The target is a CheY-like chemotaxis protein from Xanthobacter.

Target sequence: MNHVLIVDDEPEYLDELVEALAFRGLSTRSVGRGADALDVLAHDPDIRVVLTDMRMPDMDGVALVETVLGRFPTRDLRFLMMTGHAAEADMARAREVGVLRCFPKPLAFDALCDALVELGGVADAST

Starting minibinder sequence: SAAEERSKKLLRRIKRAINIVKNAGRNFNFELFKEHVRELKKEAEGEVLYKELKKALDYLEKSVEIEEKKAQ

Here is the predicted structure of the unmutated complex.
């Protein structure tokens, strides 16, 4: 069951991130383009968290969040962002559109996994 | 050649695995990761760049040992 969609235009980084999360027990869905993210969201109602890169060539992460909110206004979606370099203005824009957290790259992996568990649900093997 | 490209793709996958385990954190599934390492070792058998693949696999196995001890 995939509750998390990851959007990043660098395919080797995306593959590494998806694999790293799987070894932490987090199954994720991933795409390389914002347009593909819209298609996945339209066809997978179980997704509850979108983790997007801030800069992508087809649309930036803020534009993606705005587009998703416009297309799926009744979905209970939560947005996280990751970025390699972010000006304060970019982080303020992200917060204004409803991004809950921005994670600088290189990712603090425990913090990211904690946020994904909290927001998207995870299989809890302890009980 | 196609054979060399196949070996180079496998080498990139091994290097990615090294990065993943070196950044392992809480709740990392080492048992599942070791299965992945065994699969990479099997795929490396008979590859034209086996010498380079073996070197990377040895480093990967050592990295798993170190990181698993840290997690205990």
């Amino acid at each position: 069951m995939n509750h998390v969609l990851i959007v990043d235009d660098e395919p080797e980084y995306l593959d590494e991130l998806v694999e790293a999360l799987a070894f932490r027990g987090l199954s994720t869905r991933s795409v390389g383009r914002g347009a593909d993210a819209l298609d996945v969201l339209a066809h997978d109602p179980d997704i509850r968290v979108v983790l997007t890169d801030m800069r992508m060539p087809d649309m930036d992460g803020v534009a993606l969040v705005e587009t998703v909110l416009g297309r799926f206004p009744t979905r209970d979606l939560r947005f996280l962002m990751m970025t390699g370099h972010a000006a304060e203005a970019d982080m303020a824009r992200a917060r204004e559109v409803g991004v809950l957290r921005c994670f600088p790259k290189p990712l603090a992996f425990d913090a990211l996994c904690d946020a994904l568990v909290e927001l998207g649900g995870v299989a809890d093997a302890s009980t | 050649s196609a054979a060399e490209e196949r070996s180079k793709k496998l080498l990139r996958r091994i290097k990615r695995a090294i990065n993943i385990v070196k950044n392992a954190g809480r709740n990392f599934n080492f048992e599942l990761f070791k299965e992945h390492v065994r699969e990479l070792k099997k795929e490396a058998e008979g590859e034209v760049l086996y010498k380079e693949l073996k070197k990377a696999l040895d480093y990967l196995e050592k990295s798993v040992e170190i990181e698993e001890k840290k997690a205990q």

Every structure and every effect on binding described here is computed, not measured.

The first design makes the edit N23→K in the binder's first helix, and predicted affinity rises. The asparagine only grazes the target's F109, whereas the lysine makes a backbone hydrogen bond to the target's R24. A backbone bond does not require a particular side chain, so the benefit may owe more to placing a positive charge near an acidic stretch of the target. This design becomes the running best.

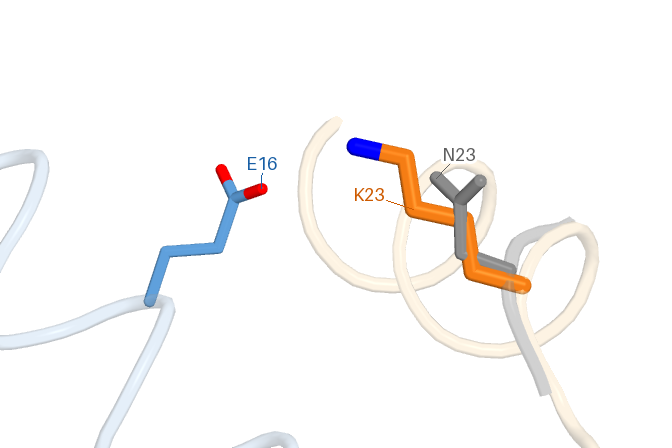
Binder edit N23→K near target E16, with the old side chain in gray, the new one in orange and the target in blue. The close-ups each come from a single predicted structure, whose polar contacts are dashed; the text follows the consensus of the predictions, so the two can differ.

The next design pairs R26→G, in the binder's loop, with H36→M, in its second helix. Together they are predicted to destabilize the complex severely. In the running best, R26 lies against the target's D110 and forms salt bridges with D110 and D114, while H36 hydrogen-bonds to the target's E19 and rests on its F23. Neither replacement can reproduce those polar side-chain interactions, but the variant cannot be placed reliably on the target, and the blame cannot be divided between the edits.

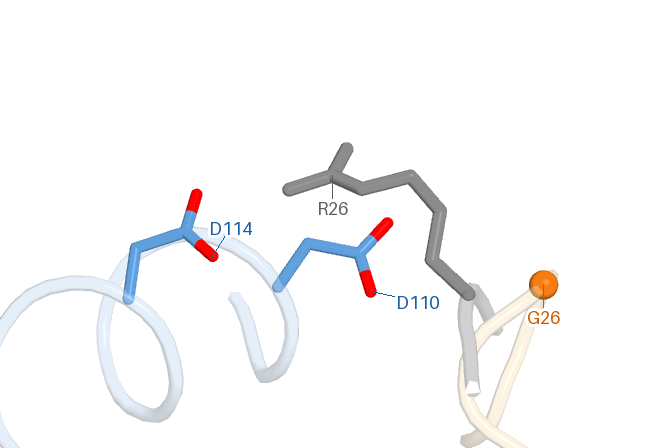
R26→G, laid onto the earlier design's pose, with target D110 and D114.

With R26→W alone, predicted affinity falls steeply. The tryptophan does find partners, lying against the target's C113 and V117 and hydrogen-bonding to D114, and binder N27 gains a hydrogen bond to the backbone of target R24. However, the salt bridges are gone, along with this position's whole hold on target D110. The new contacts appear to be a poor exchange for that hold.

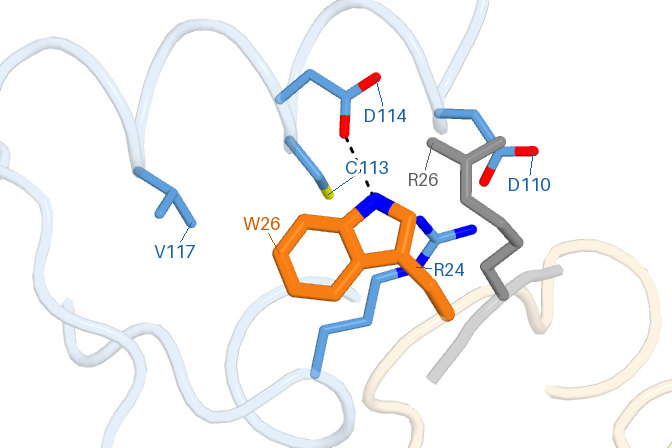
R26→W among target R24, D110, C113, D114 and V117.

Back in the first helix, K23→W is predicted to impair binding. The tryptophan settles against the target's F109, but the backbone hydrogen bond to target R24 disappears, as does the positive charge. Pairing aromatic rings is often favorable, yet this site seems to prefer a flexible, charged side chain. The lysine stays.

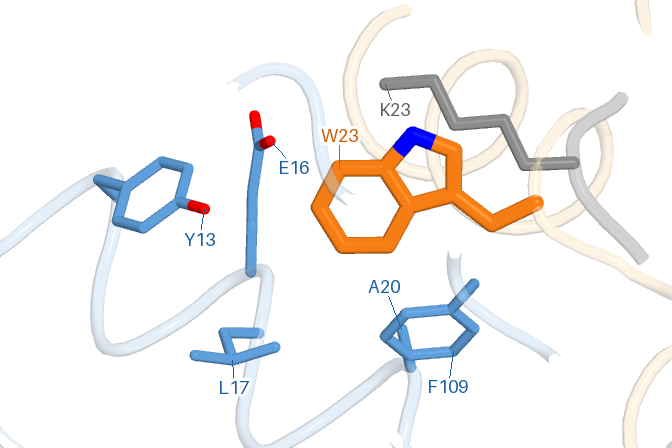
K23→W with target Y13, E16, L17, A20 and F109.

The loop edit N27→K leaves predicted affinity essentially unchanged. The asparagine only brushes the target's F23 and R24. The lysine forms a salt bridge with target D114, and binder K23 picks up contact with target F109. An added salt bridge need not pay off, perhaps because the charges give up favorable interactions with water to form it. The edit is not carried forward.

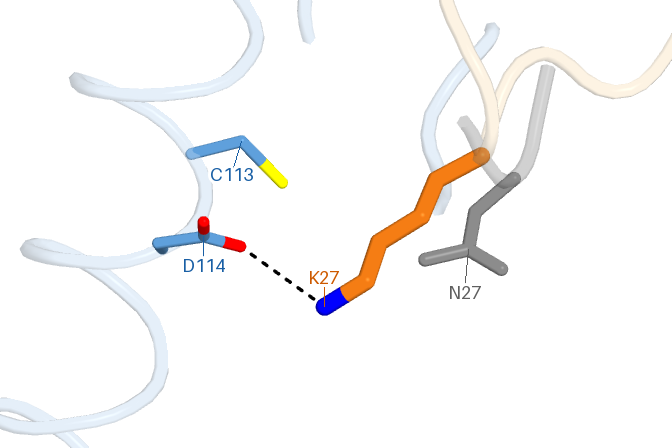
N27→K beside target C113 and D114.

The following design combines I20→V in the first helix with L32→Q in the second, and is predicted to stabilize the complex. The smaller valine still sits on the target's E19 and A20 but no longer reaches E16, and the glutamine lies against target F23 as the leucine did. Elsewhere, binder N19 now meets target E16, binder K23 meets target F109, and binder R26 gains a backbone hydrogen bond to target R24. The binder may be seating itself more comfortably, though neither edit can be credited alone. Both enter the running best.

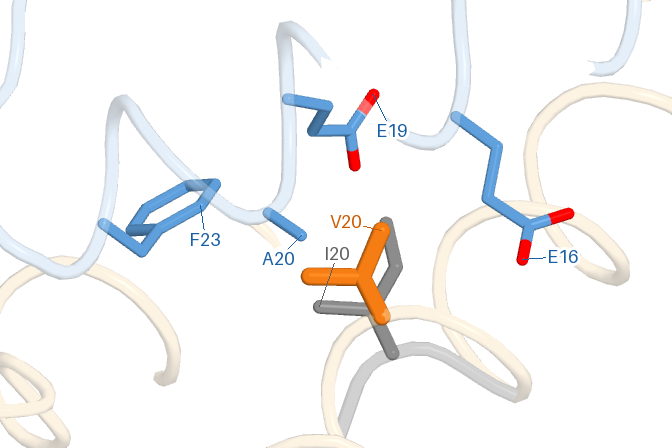
I20→V with target E16, E19, A20 and F23.

R26→H makes no appreciable difference to predicted binding. The histidine gives up the arginine's salt bridges with target D110 and D114, but it stays against D110 and holds it through both side-chain and backbone hydrogen bonds. Set beside the tryptophan result, this suggests that close polar contact with D110 matters more here than a full positive charge. The running best keeps its arginine.

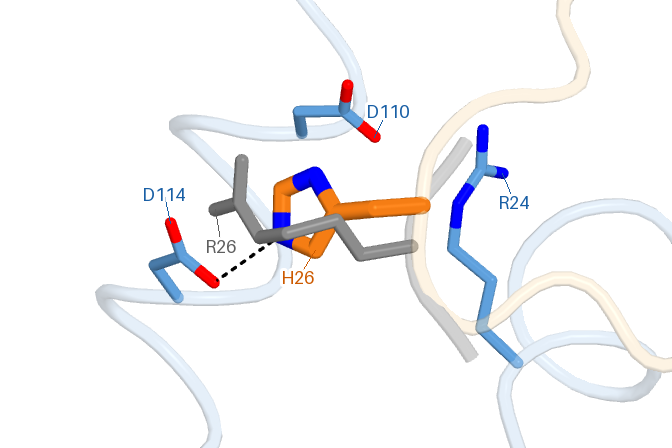
R26→H with target R24, D110 and D114.

When R16→S and A17→L are made together in the first helix, predicted affinity falls. Binder R16 stretches along the target's D15 and E16 and forms salt bridges with D15 and E19, whereas the short serine reaches only E16, to which it hydrogen-bonds. Binder R13 steps in to pair with target E19, but binder K23 loses a salt bridge with target E16. Position 17 hardly meets the target as either residue, so losing the arginine is the likelier cause. Neither edit is kept.

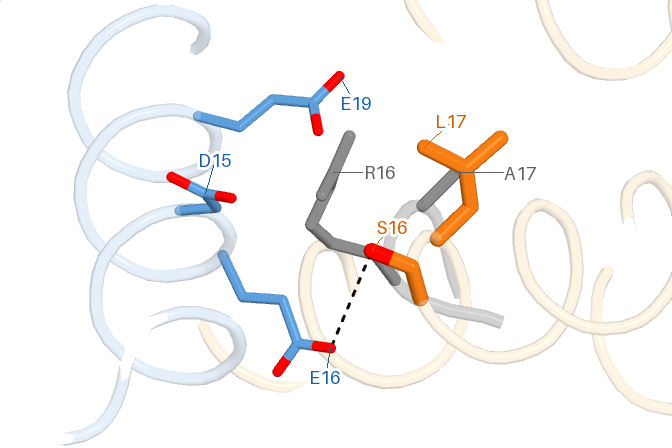
R16→S and A17→L opposite target D15, E16 and E19.

Two loop edits, R26→K and F28→W, are predicted to impair binding greatly. Both look conservative, since one keeps a positive charge and the other an aromatic ring, yet no dependable bound arrangement emerges. Beforehand, R26 engages the target's R24, D110 and D114, and F28 rests on the target's F23. Lysine may lack the hydrogen-bonding geometry needed, or tryptophan may be too bulky, and this design cannot tell those possibilities apart.

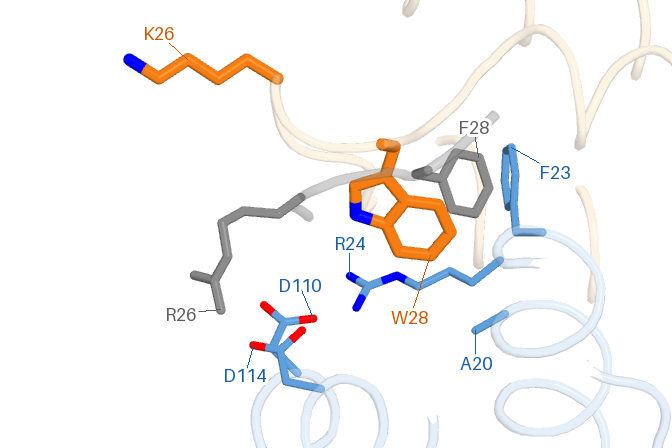
R26→K and F28→W with target A20, F23, R24, D110 and D114.

Next come R12→K and V21→I in the first helix, a pair predicted to improve binding. The arginine only skims the target's E12, while the lysine forms a salt bridge with it. Binder position 21 has no lasting contact with the target before or after. The salt bridge is the visible explanation, although the isoleucine could contribute within the binder's own fold. Both edits join the running best.

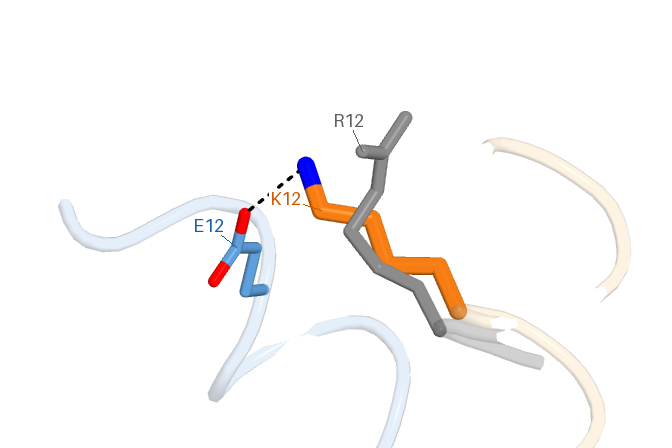
R12→K beside target E12.

K23→N restores the starting residue at that position, and predicted affinity falls. In the running best, the lysine has a salt bridge with target E16, a backbone hydrogen bond to target R24 and contact with target F109. The asparagine retains everything except the salt bridge. This clean comparison points to charge pairing with E16 as the lysine's advantage, and the lysine remains.

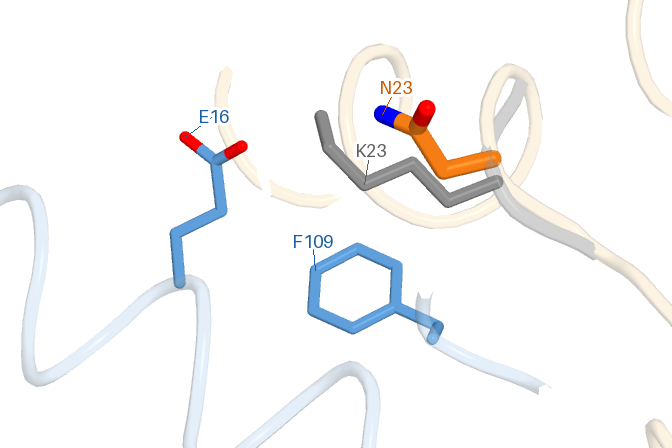
K23→N with target E16 and F109.

A design carrying A24→L in the loop and Q32→I in the second helix is predicted to destabilize the complex badly. The alanine has only a glancing contact with target R24, and the glutamine lies on target F23. The variant yields no trustworthy pose from which to read new contacts. Leucine may not fit where alanine does, or the branched isoleucine may sit poorly beside F23, but both ideas are conjecture.

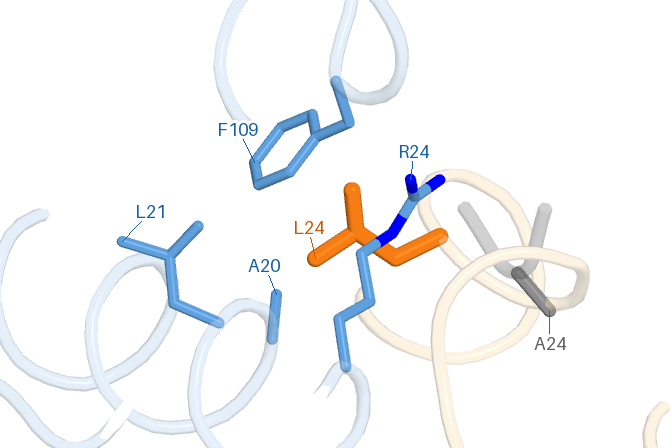
A24→L, laid onto the earlier design's pose, with target A20, L21, R24 and F109.

After the single edit F28→M, predicted affinity falls sharply. Binder F28 is one of several residues gathered around the target's F23, and with methionine in its place the binder has no well-defined position on the target. Methionine is also hydrophobic, so that property alone seems insufficient. The flat, rigid ring probably supplies a shape that a flexible chain cannot.

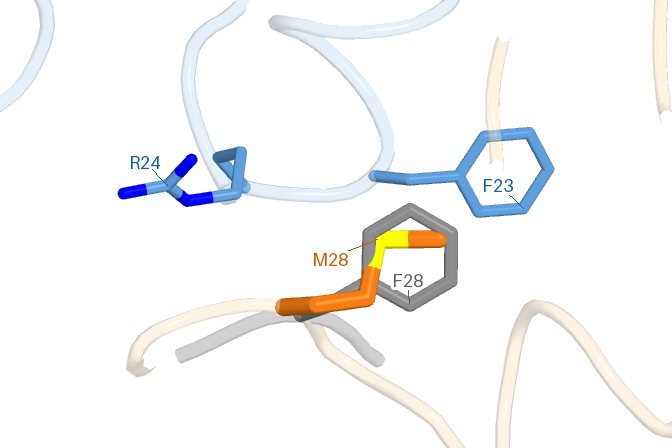
F28→M next to target F23 and R24.

In the second helix, F33→K is predicted to impair binding severely. Binder F33 also presses against target F23, and the lysine variant cannot be positioned with any certainty. A charge in this nonpolar cluster would be costly to bury, and removing the ring may also loosen the binder's own packing. Both phenylalanines stay in the running best.

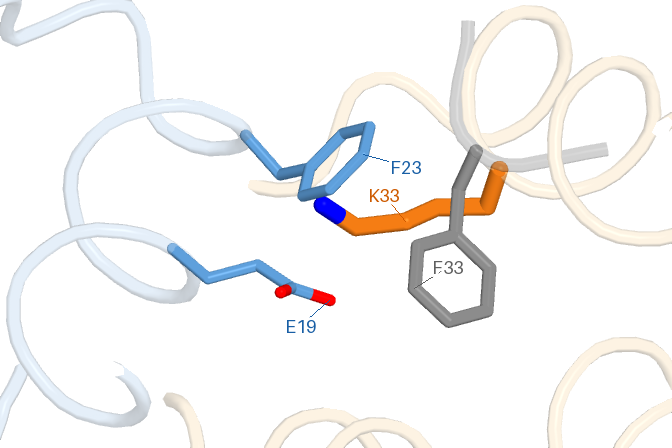
F33→K, laid onto the earlier design's pose, with target E19 and F23.

Making N19→R in the first helix and H36→K in the second is predicted to destabilize the complex. Each edit turns a hydrogen bond into a salt bridge, with target E16 for binder position 19 and with target E19 for position 36. Their packing against the target's E16 and F23 persists. The contacts therefore do not explain the loss, but they do warn that more positive charge is not automatically useful against an acidic surface. The edits are dropped.

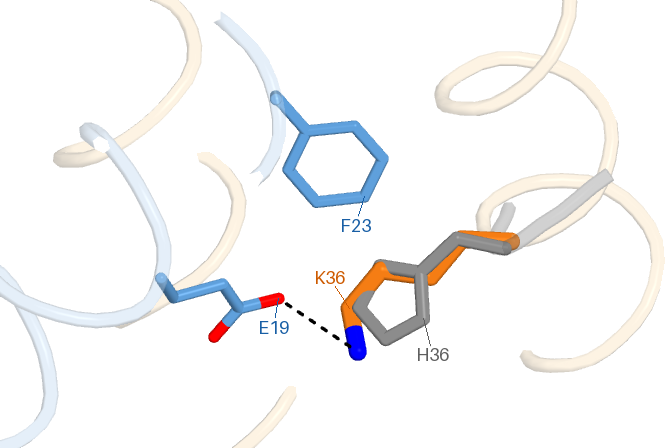
H36→K with target E19 and F23.

With R16→E, predicted affinity falls a long way. The arginine's salt bridges to target D15 and E19 cannot survive a charge reversal, and no reliable model of the complex results. A glutamate here would face the target's D15, E16 and E19, so repulsion is a likely cause. This agrees with the milder loss in the design that carried a neutral serine at this position.

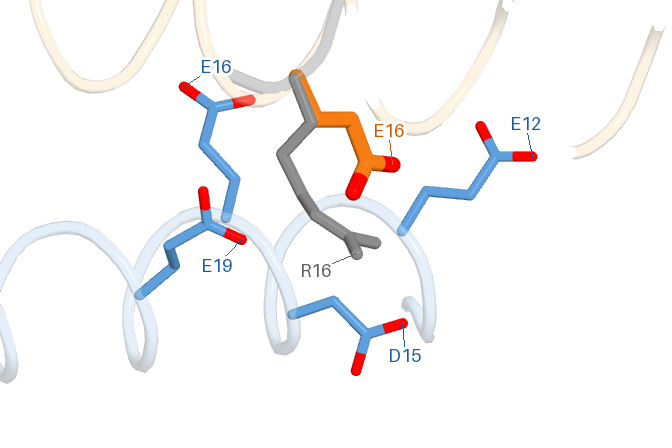
R16→E, laid onto the earlier design's pose, with target E12, D15, E16 and E19.

The combination of N19→E and K23→G is predicted to impair binding drastically. In the running best, both binder residues hold the target's E16, the asparagine by a hydrogen bond and the lysine by a salt bridge. The variant has no convincing bound pose. It plausibly suffers from setting an acid beside E16 while removing a positive partner, and glycine may weaken the helix too, though the separate effects are unknown.

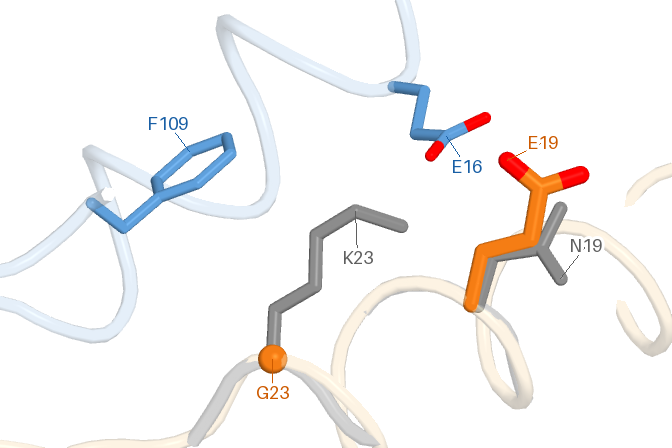
N19→E and K23→G, laid onto the earlier design's pose, with target E16 and F109.

Another design in the first helix makes V20→H and K23→R, and predicted affinity falls. The arginine preserves the lysine's contacts. The histidine touches more of the target than valine does, adding E16, F23 and a hydrogen bond to E19. Its neighbors fare worse, however: binder R16 loses its salt bridge with target D15, and binder N19 lets go of target E16. Extra bulk at position 20 may be displacing them, although that edit is not tested alone. The running best is unchanged.

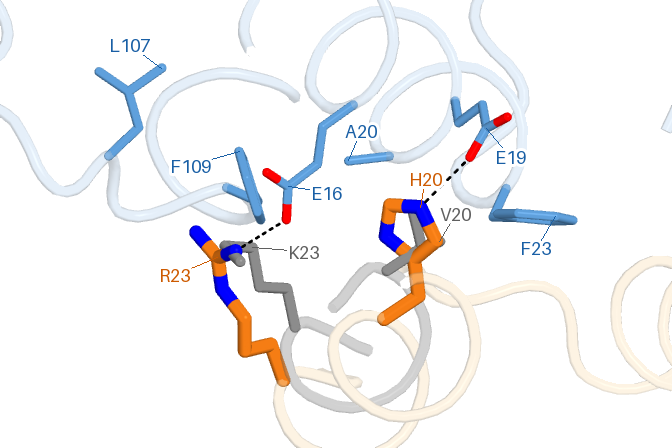
V20→H and K23→R with target E16, E19, A20, F23, L107 and F109.

K12→E in the first helix, together with R26→V in the loop, is predicted to destabilize the complex greatly. The lysine's salt bridge with target E12 vanishes, as do the arginine's interactions with target D110 and D114, and neither new residue keeps a stable contact. Glutamate would be expected to repel E12, and valine has no polar group to offer D110, so both edits may contribute. Neither is adopted.

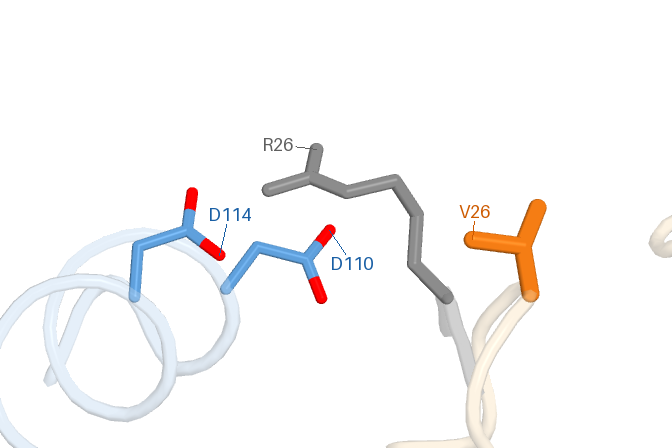
R26→V with target D110 and D114.

The best design overall is the one that introduced R12→K and V21→I, on top of N23→K, I20→V and L32→Q. Its predicted affinity is far above that of the starting design, and its interface is modelled with confidence.

Final sequence: SAAEERSKKLLKRIKRAINVIKKAGRNFNFEQFKEHVRELKKEAEGEVLYKELKKALDYLEKSVEIEEKKAQ

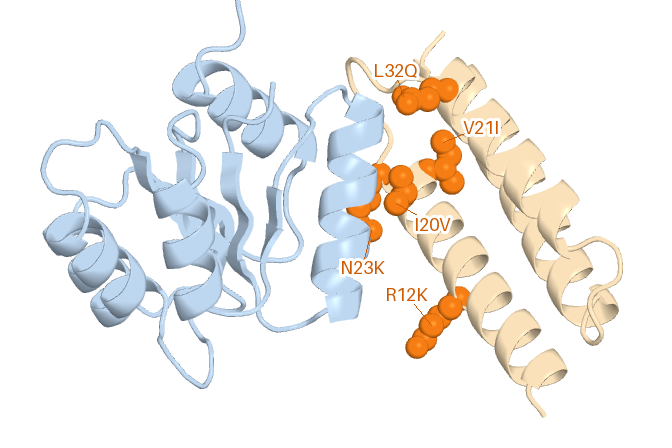
The whole final complex, with the target in pale blue, the binder in pale orange and the side chains that differ from the start as orange spheres.

The predictions favor a binder whose first helix matches the target's acidic run of E12, D15, E16 and E19 with well-placed partners. Binder K12 pairs with E12, R16 with D15 and E19, and K23 with E16, while the neutral N19 hydrogen-bonds to E16. Among them, a compact nonpolar residue such as valine at binder position 20 suits the surface over target E19 and A20.

Around the target's F23, the predictions favor phenylalanines at binder positions 28 and 33, accompanied by a backbone hydrogen bond from N29 and packing from Q32 and H36, the last of which also hydrogen-bonds to target E19. At binder position 26, they favor a side chain that lies against target D110 and makes polar contact with it, with arginine and histidine serving about equally.

The clearest things to avoid in the binder are an acid at position 16, tryptophan at 23 or 26, loss of the positive charge at 23, and loss of the ring at 28 or 33. Acids at 12 and 19, larger residues at 20 and 24, and glycine, valine or lysine at 26 are also suspect, though they appear only in paired edits. Added salt bridges or packing do not reliably raise predicted affinity, so each new contact should be weighed against the existing ones it may displace.